The starting design was a 77-residue minibinder that lay against an arginine-rich surface of a nitroreductase from Actinomycetes. All the structures and binding effects described here came from computational prediction, and none was measured in a laboratory.

Target sequence: MARNGAEQGGSGQGGLELAGVIADRWSPRAFDAGAALGEDEARSLFEAARWAASHGNTQPARFLLARRGEPAHERVFAALSRGNRTWAGSASALVVAALATSDAKGPLPNAEFGLGLAVQNLVLQAVQLGLVAHQMGGFDPEALREALSIPGDVRPVVVIAVGREGDGSDLPEDLRAKDERPRKRKPLAETVFSGKWGEAAFTPETPATS

Starting binder sequence: RREPTPEEQARLERLKRKLRAHLRGEAVGEDVPTFDDLVWFDNLAERLGDPKAPAVEVTYDDDLDDLVAAVLAYLES

Co-folded model of the target and the binder:
């Protein structure tokens, strides 16, 4: 089901055509607790991340894959905030996405930007495979570092719940309601400029009159 | 359920100030609420045992303002 603008074959009003994986991407809390992440699916996700661009091809992205049922999954789950613990345990896997701040040659430049590119590739690949992914910032990075023996020159940035969408029957009502809220983005006129900063590149869409 | 300690209460009062400033568009510098502030609140709410405390999911697709408003409303109730 399309979540962003027009879906492929959907009824987006005046919408722009998006690549299907971009149109379908969203961050559900309802996961199928019975679904496992297959090995080929997992390899595909990280292969997509591996092909992300980075500053000077320095490739700062690092990942720890923790599948449900593994001891590492329990450790990652325990480091999540209470709010995220109410739903994220049902995902097939939790993925720690971290950046290397340096390597044998020295500091890695623009590592957060490079991690973001890699994570977004992973997320879009999940959509392509019929999976869903939800990035969380609600975790204790020092608890996670200690629990997984993450070295000091590697910084955890997000934890990603990955799996198949569930029906939400086990979610608390307030979390189901959050998944049902309309999703909004700033108009292009506020984020894309041309000529001079602050001058909208595109004419704002005219409100309907009745 | 337990009551907050004096140190916890002082930090809750600072958090309220940050959340109000954020919703008014006035938060600058150290008055900007952080992920750590929100995670701290969420963990404290668990320790206090109040089932009415809103869950704090710091995620990348939801509006921060909705989360901030929910936490502030709880803190002011």
């Amino acid at each position: 089901m399309a979540r962003n603008g027009a879906e492929q074959g959907g009824s987006g009003q005046g919408g722009l055509e998006l690549a299907g994986v971009i149109a379908d991407r969203w961050s559900p809390r309802a996961f199928d607790a019975g679904a496992a992440l297959g090995e080929d699916e997992a390899r595909s996700l990280f292969e997509a991340a591996r092909w992300a661009a980075s500053h000077g091809n320095t490739q700062p992205a690092r990942f720890l894959l923790a599948r449900r049922g593994e001891p590492a999954h329990e450790r990652v789950f325990a480091a999540l905030s209470r709010g995220n613990r109410t739903w994220a345990g049902s995902a097939s896997a939790l993925v720690v996405a971290a950046l290397a701040t340096s390597d044998a040659k020295g500091p890695l430049p623009n590592a957060e930007f490079g991690l973001g590119l890699a994570v977004q590739n992973l997320v879009l690949q999940a959509v392509q495979l019929g999976l869903v992914a939800h990035q969380m910032g609600g975790f204790d990075p020092e608890a996670l570092r200690e629990a997984l023996s993450i070295p000091g020159d590697v910084r955890p940035v997000v934890v990603i719940a990955v799996g198949r969408e569930g029906d939400g029957s086990d979610l608390p009502e307030d979390l189901r309601a959050k998944d049902e809220r309309p999703r909004k983005r700033k108009p292009l006129a506020e984020t894309v400029f041309s000529g001079k900063w602050g001058e909208a590149a595109f004419t704002p869409e005219t409100p309907a009159t009745s | 359920r337990r009551e907050p300690t004096p140190e916890e209460q002082a930090r809750l009062e600072r958090l309220k100030r940050k959340l109000r400033a954020h919703l008014r568009g006035e938060a600058v510098g150290e008055d900007v609420p952080t992920f750590d502030d929100l995670v701290w609140f969420d963990n404290l709410a668990e320790r206090l045992g109040d089932p009415k405390a809103p869950a704090v999911e710091v995620t990348y697709d939801d509006d921060l303002d909705d989360l901030v408003a929910a936490v502030l409303a709880y803190l002011e109730s």

Most of the contact came from a binder loop running from P54 to D62, which hydrogen-bonded to the target through its backbone and offered acidic side chains to nearby basic ones. On one flank, D42 and E46 of the binder's second helix met target R82 and R85. On the other, D66 of its third helix met target R181. Each mutant was made from the best design so far, which I call the baseline.

The first mutant changed D to T at position 61, where the loop aspartate formed salt bridges with target R25, R183 and R185 and hydrogen-bonded to S27. Predicted binding was greatly diminished. The mutant could not be placed reliably on the target, so there were no new contacts to read. Presumably a neutral hydroxyl could not stand in for a carboxylate among so many arginines.

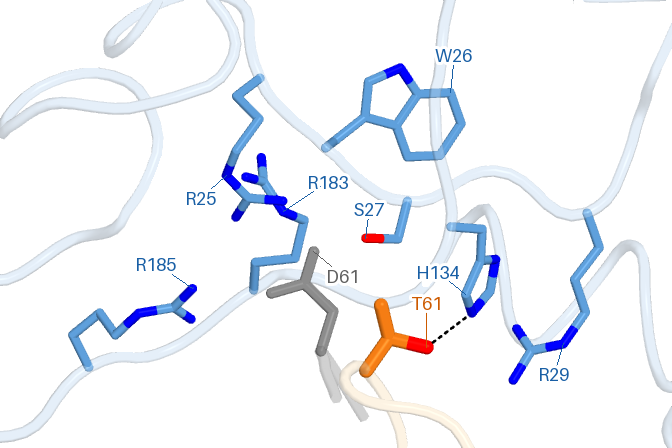
D to T at binder position 61, with the old side chain gray, the new one orange and target residues, including R25, S27, R183 and R185, blue. Dashes in these pictures mark polar contacts in a single prediction; a bond that most other predictions lack is treated as absent in the text.

Next came D to P at position 42, in the second helix, where the aspartate engaged both the side chain and the backbone of target R82. Against the baseline, the prediction came out worse. Proline made no lasting contact, although binder F35 now reached target G137, and binder N43 and R47 reached target D140. Those additions apparently did not repay the lost hold on R82.

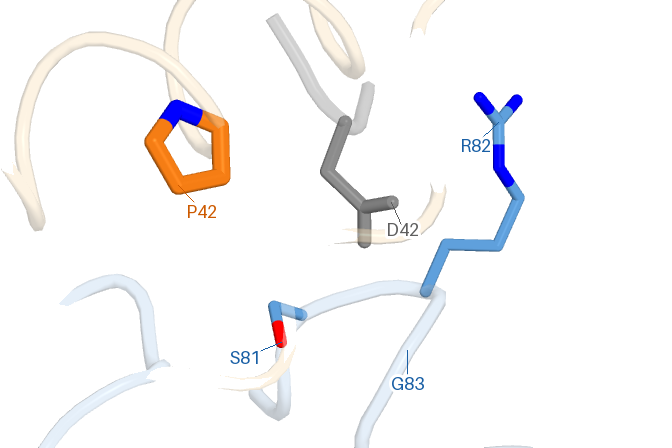
D to P at position 42, beside target S81, R82 and G83.

The substitution A to E at position 55 replaced a loop alanine that only grazed target R82 and G83. As I read the prediction, it was a gain for binding, and the mutant became the baseline. The glutamate rested against target R82, while binder F35 settled on target G137 and binder V39 on target F139 and D140. A longer, acidic side chain probably suited the neighbouring arginine.

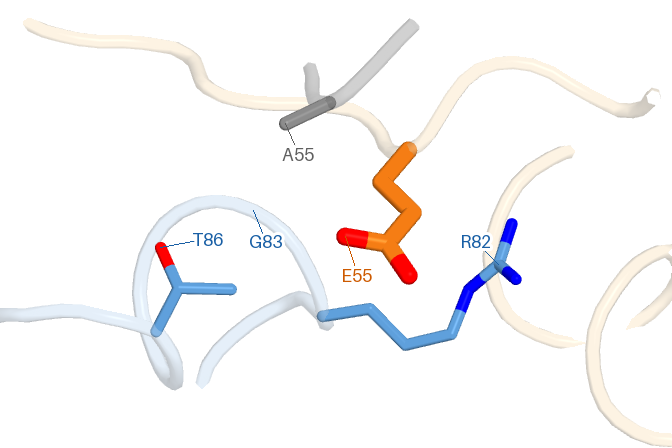
A to E at position 55, with target R82, G83 and T86.

Further along the loop, E to L at position 57 replaced a glutamate that paired with target R29 and K178, touched G83 and hydrogen-bonded to W87. The leucine form was predicted to grip the target far less tightly. It lay against target R29, G83, L175 and K178, and the recent contacts of binder F35 and V39 disappeared. Leucine seemed to fit the space without supplying the charge or hydrogen bonding it called for.

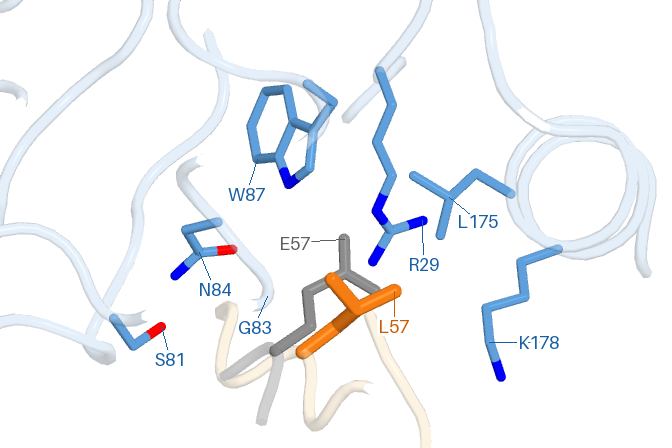
E to L at position 57, among target R29, G83, W87, L175 and K178.

Another mutant carried Y to E at position 60. This loop tyrosine lay against target Q135, M136 and V158 and shared a backbone hydrogen bond with Q135. With glutamate there, the computed affinity fell steeply, and no dependable bound arrangement emerged. The likely cost was putting a charge where a ring had covered a largely nonpolar patch.

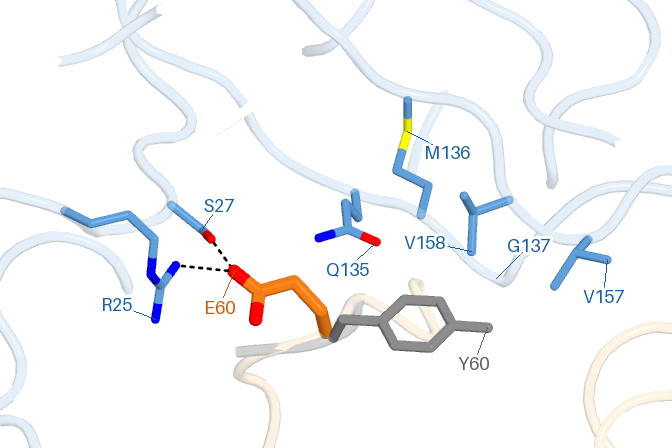
Y to E at position 60, near target Q135, M136 and V158.

In the third helix, D to E at position 66 lengthened the side chain that formed a salt bridge with target R181. Modelled binding was enhanced, and E66 joined E55 in the baseline. The glutamate made the same salt bridge, so the contacts alone did not explain the improvement. Its extra methylene may have let the charges meet with less strain.

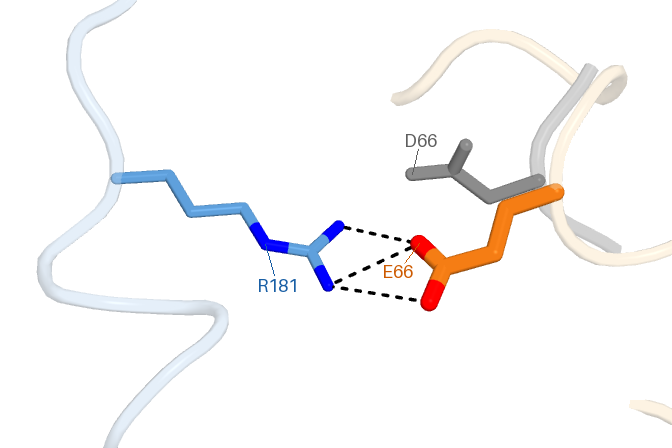
D to E at position 66, opposite target R181.

Back in the loop, V to L at position 56 enlarged a residue that sat against target S81 and hydrogen-bonded through its backbone to S81 and G83. Relative to the baseline, the computed result was far worse. Those hydrogen bonds survived, but the packing against S81 did not. Binder E57 and V58 also lost target N84, and binder F35 lost target G137. I suspect the compact, beta-branched valine held the loop in a shape that leucine did not.

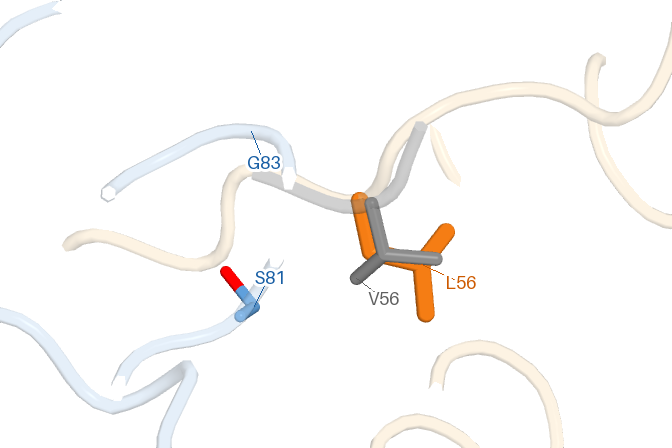
V to L at position 56, alongside target S81 and G83.

Then came P to W at position 54, where the loop proline's backbone accepted a hydrogen bond from target R82. To my eye, the prediction showed a heavy loss for binding. Tryptophan merely brushed R82, while binder V39 came away from target F139 and D140, and binder D42 from target S81. Proline's rigidity had probably kept its carbonyl well aimed, though the bulk of tryptophan could also have been to blame.

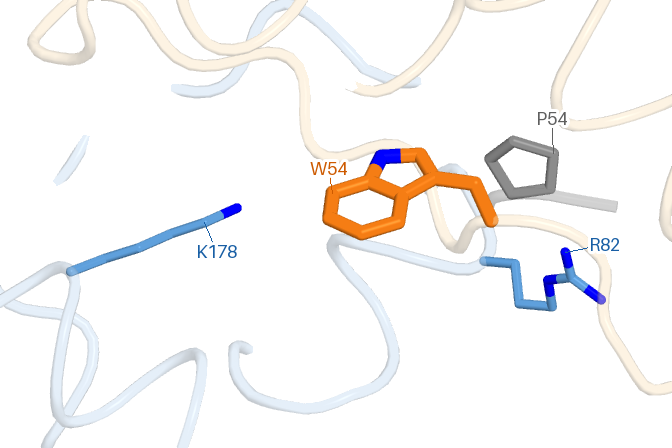
P to W at position 54, with target R82 and K178.

The substitution Y to N at position 60 put a small, neutral amide in place of the ring that covered target Q135, M136 and V158. This form was expected to hold the target much less tightly, and its position on the target was left uncertain. Since asparagine and glutamate both fared so badly, charge alone was an unlikely explanation. The shared problem was more plausibly the loss of the broad aromatic surface.

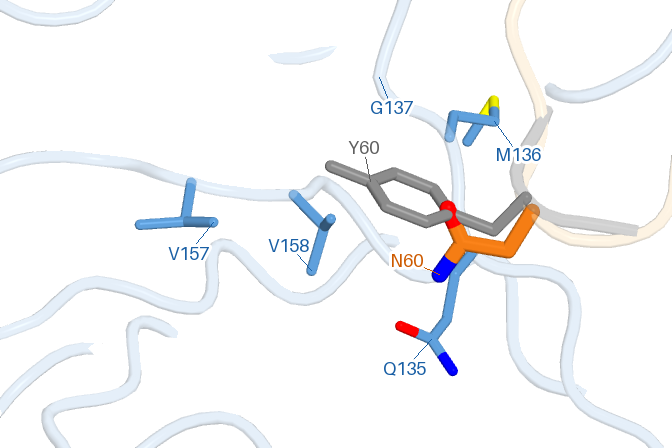
Y to N at position 60, facing target Q135, M136 and V158.

In an earlier loop, V to D at position 28 altered a residue with no persistent target contact. With aspartate, the predicted affinity fell. The new residue did not engage the target either, although binder E57 gained packing against target R29 and binder V58 lost its packing against target G138. These shifts offered no clear explanation, and an indirect effect on the binder's own fold was possible.

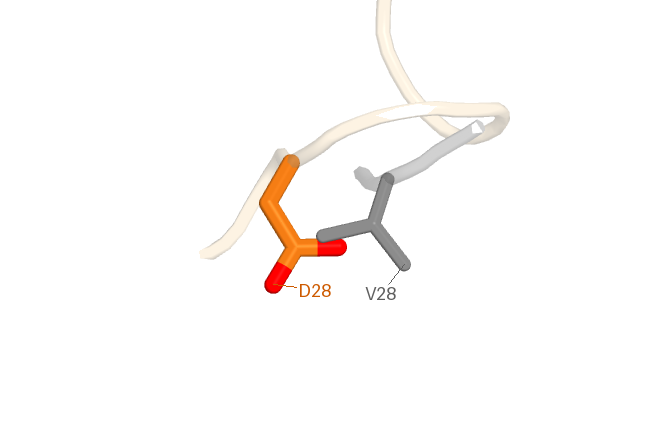
V to D at position 28, with no target residue near enough to be drawn.

An aromatic ring came in with E to F at position 57, replacing the glutamate that bridged target R29 and K178 and also contacted G83, N84 and W87. Computed binding was sharply diminished. Phenylalanine leaned on target G83, W87 and L175, and binder E66 picked up target K178, but binder V56 and V58 lost backbone hydrogen bonds to target G83 and N84. Besides removing the charge, the ring appeared to unseat the adjoining loop.

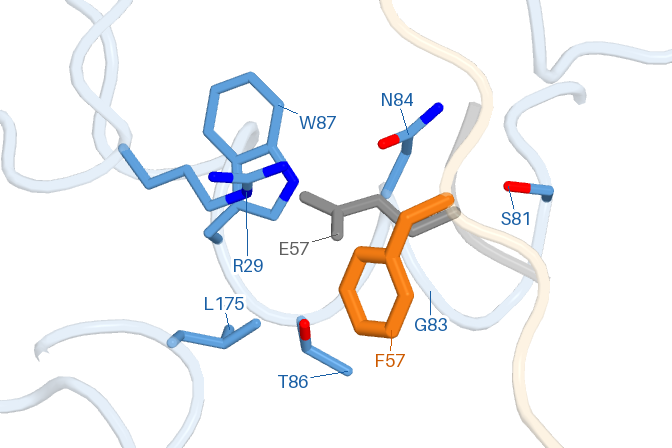
E to F at position 57, among target R29, G83, N84, W87 and L175.

The next mutant had D to S at position 42, shortening the helix residue that touched target S81 and held R82 by both side chain and backbone. Set against the baseline, it was predicted to be far worse. Serine scarcely reached either residue, and binder E46 and P54 also lost contacts with R82, while binder V39 left target D140. Taken with the proline result, this suggested that the carboxylate helped position R82 for its other partners.

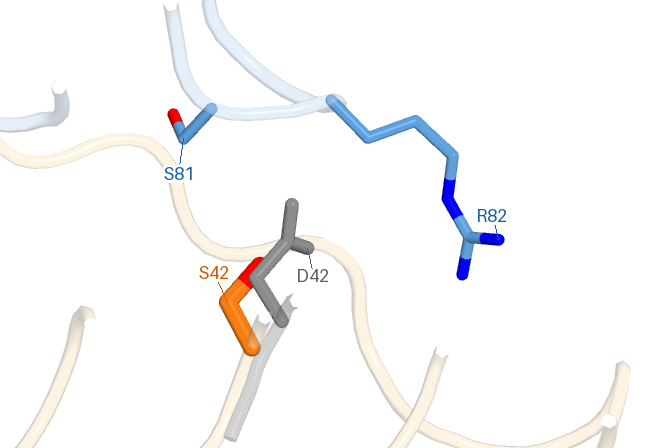
D to S at position 42, next to target S81 and R82.

The substitution E to R at position 55 reversed the charge of the loop residue resting on target R82. I read the computed outcome as a large loss for binding. Arginine turned to target G83, T86 and P172 and formed a salt bridge with D174. Meanwhile, binder V56 lost its packing on target S81 and its hydrogen bond to G83, and binder N43 lost target D140. The new salt bridge seemed to come at the expense of the loop's seating.

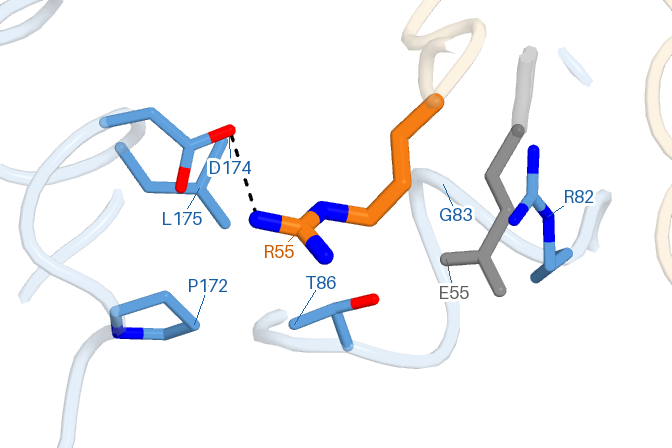
E to R at position 55, with target R82, G83, T86, P172 and D174.

In the second helix, E to H at position 46 replaced a glutamate that lay along target R82 and paired with R85. The histidine form was modelled as gripping far less tightly. It still touched R82, but the salt bridge to R85 was gone, as was the hydrogen bond between binder P54 and target R82. A mostly neutral imidazole was presumably a poor partner for these arginines.

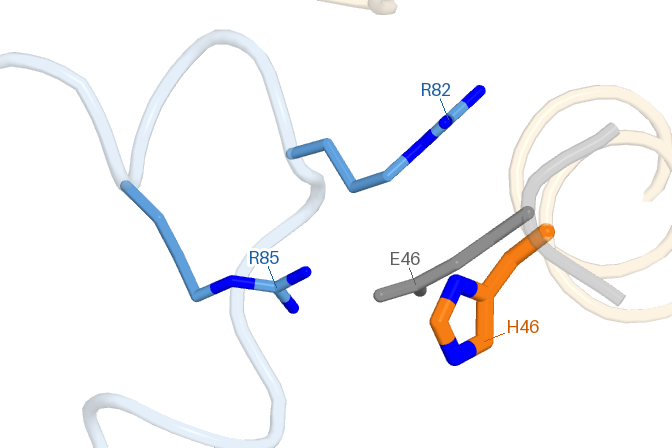
E to H at position 46, beside target R82 and R85.

With E to Y at position 57, a phenol took the place of the carboxylate that engaged target R29, K178 and W87. The expected affinity fell, though not as steeply as with leucine or phenylalanine. Tyrosine lay against target G83 and K178, binder T59 gained target M136, and binder V58 lost its hydrogen bond to target N84 and its packing on G138. The hydroxyl may have been easier to tolerate in this polar site, but none of the uncharged replacements could supply the salt bridges.

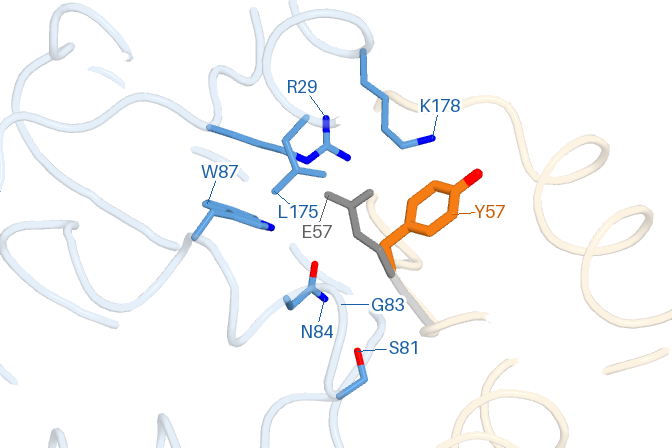
E to Y at position 57, among target R29, G83, N84, W87 and K178.

The substitution A to M at position 45 lengthened a second-helix residue that only skimmed target R82. Predicted binding was essentially unaffected, and the baseline kept its alanine. Methionine made no more of that contact, so its extra length probably lay outside the interface.

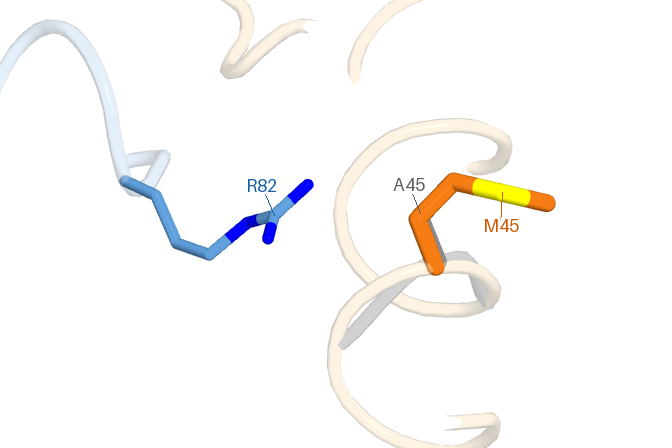
A to M at position 45, near target R82.

Earlier in the same helix, F to D at position 35 exchanged a ring resting on target G137 for a small acid. Compared with the baseline, the prediction came out better, and the substitution was kept. Aspartate also rested on G137 and made no salt bridge, so the contacts left the gain unexplained. A negative charge may simply have suited the broadly basic surroundings better than a hydrophobic ring.

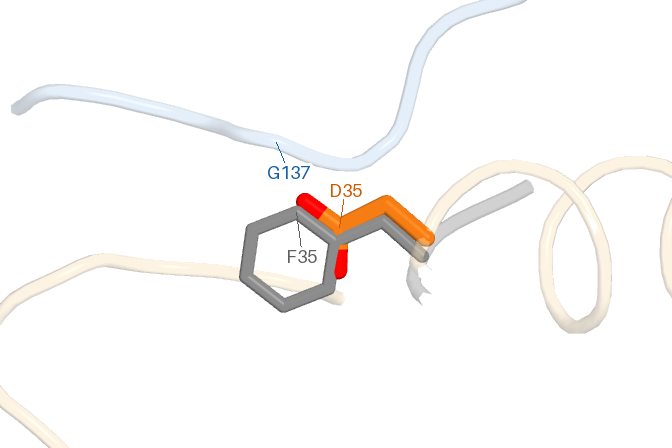
F to D at position 35, against target G137.

The best design overall therefore carried A to E at position 55, D to E at position 66 and F to D at position 35. It was predicted to bind far better than the start, with a confidently modelled interface in which binder E55 also formed a salt bridge with target R82.

Final binder sequence: RREPTPEEQARLERLKRKLRAHLRGEAVGEDVPTDDDLVWFDNLAERLGDPKAPEVEVTYDDDLDELVAAVLAYLES

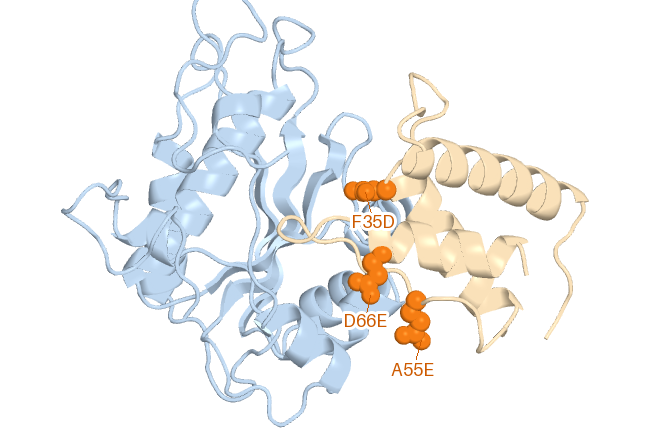
The whole final complex, with the target pale blue, the binder pale orange and the side chains that differ from the start as orange spheres.

For this target, the predictions favored well-placed acids above all. They preferred binder D61 among target R25, R183 and R185, binder E57 between target R29 and K178, and binder D42, E46 and E55 around target R82 and R85. Glutamate did better than aspartate at position 66, opposite target R181, and aspartate did better than phenylalanine at position 35. They also favored the aromatic ring of binder Y60 over target M136 and V158, with binder P54 and V56 in the stretch of loop whose backbone bonded to target S81 through G83.

The things to avoid, on the same predictions, were neutralizing or reversing the interface acids, trading the tyrosine for a smaller polar residue, and adding bulk at positions 54 and 56. Negative charge was not welcome everywhere, as positions 28 and 60 showed. The favored binder set its carboxylates against the target's basic side chains while keeping its loop backbone closely seated and the nonpolar patch covered.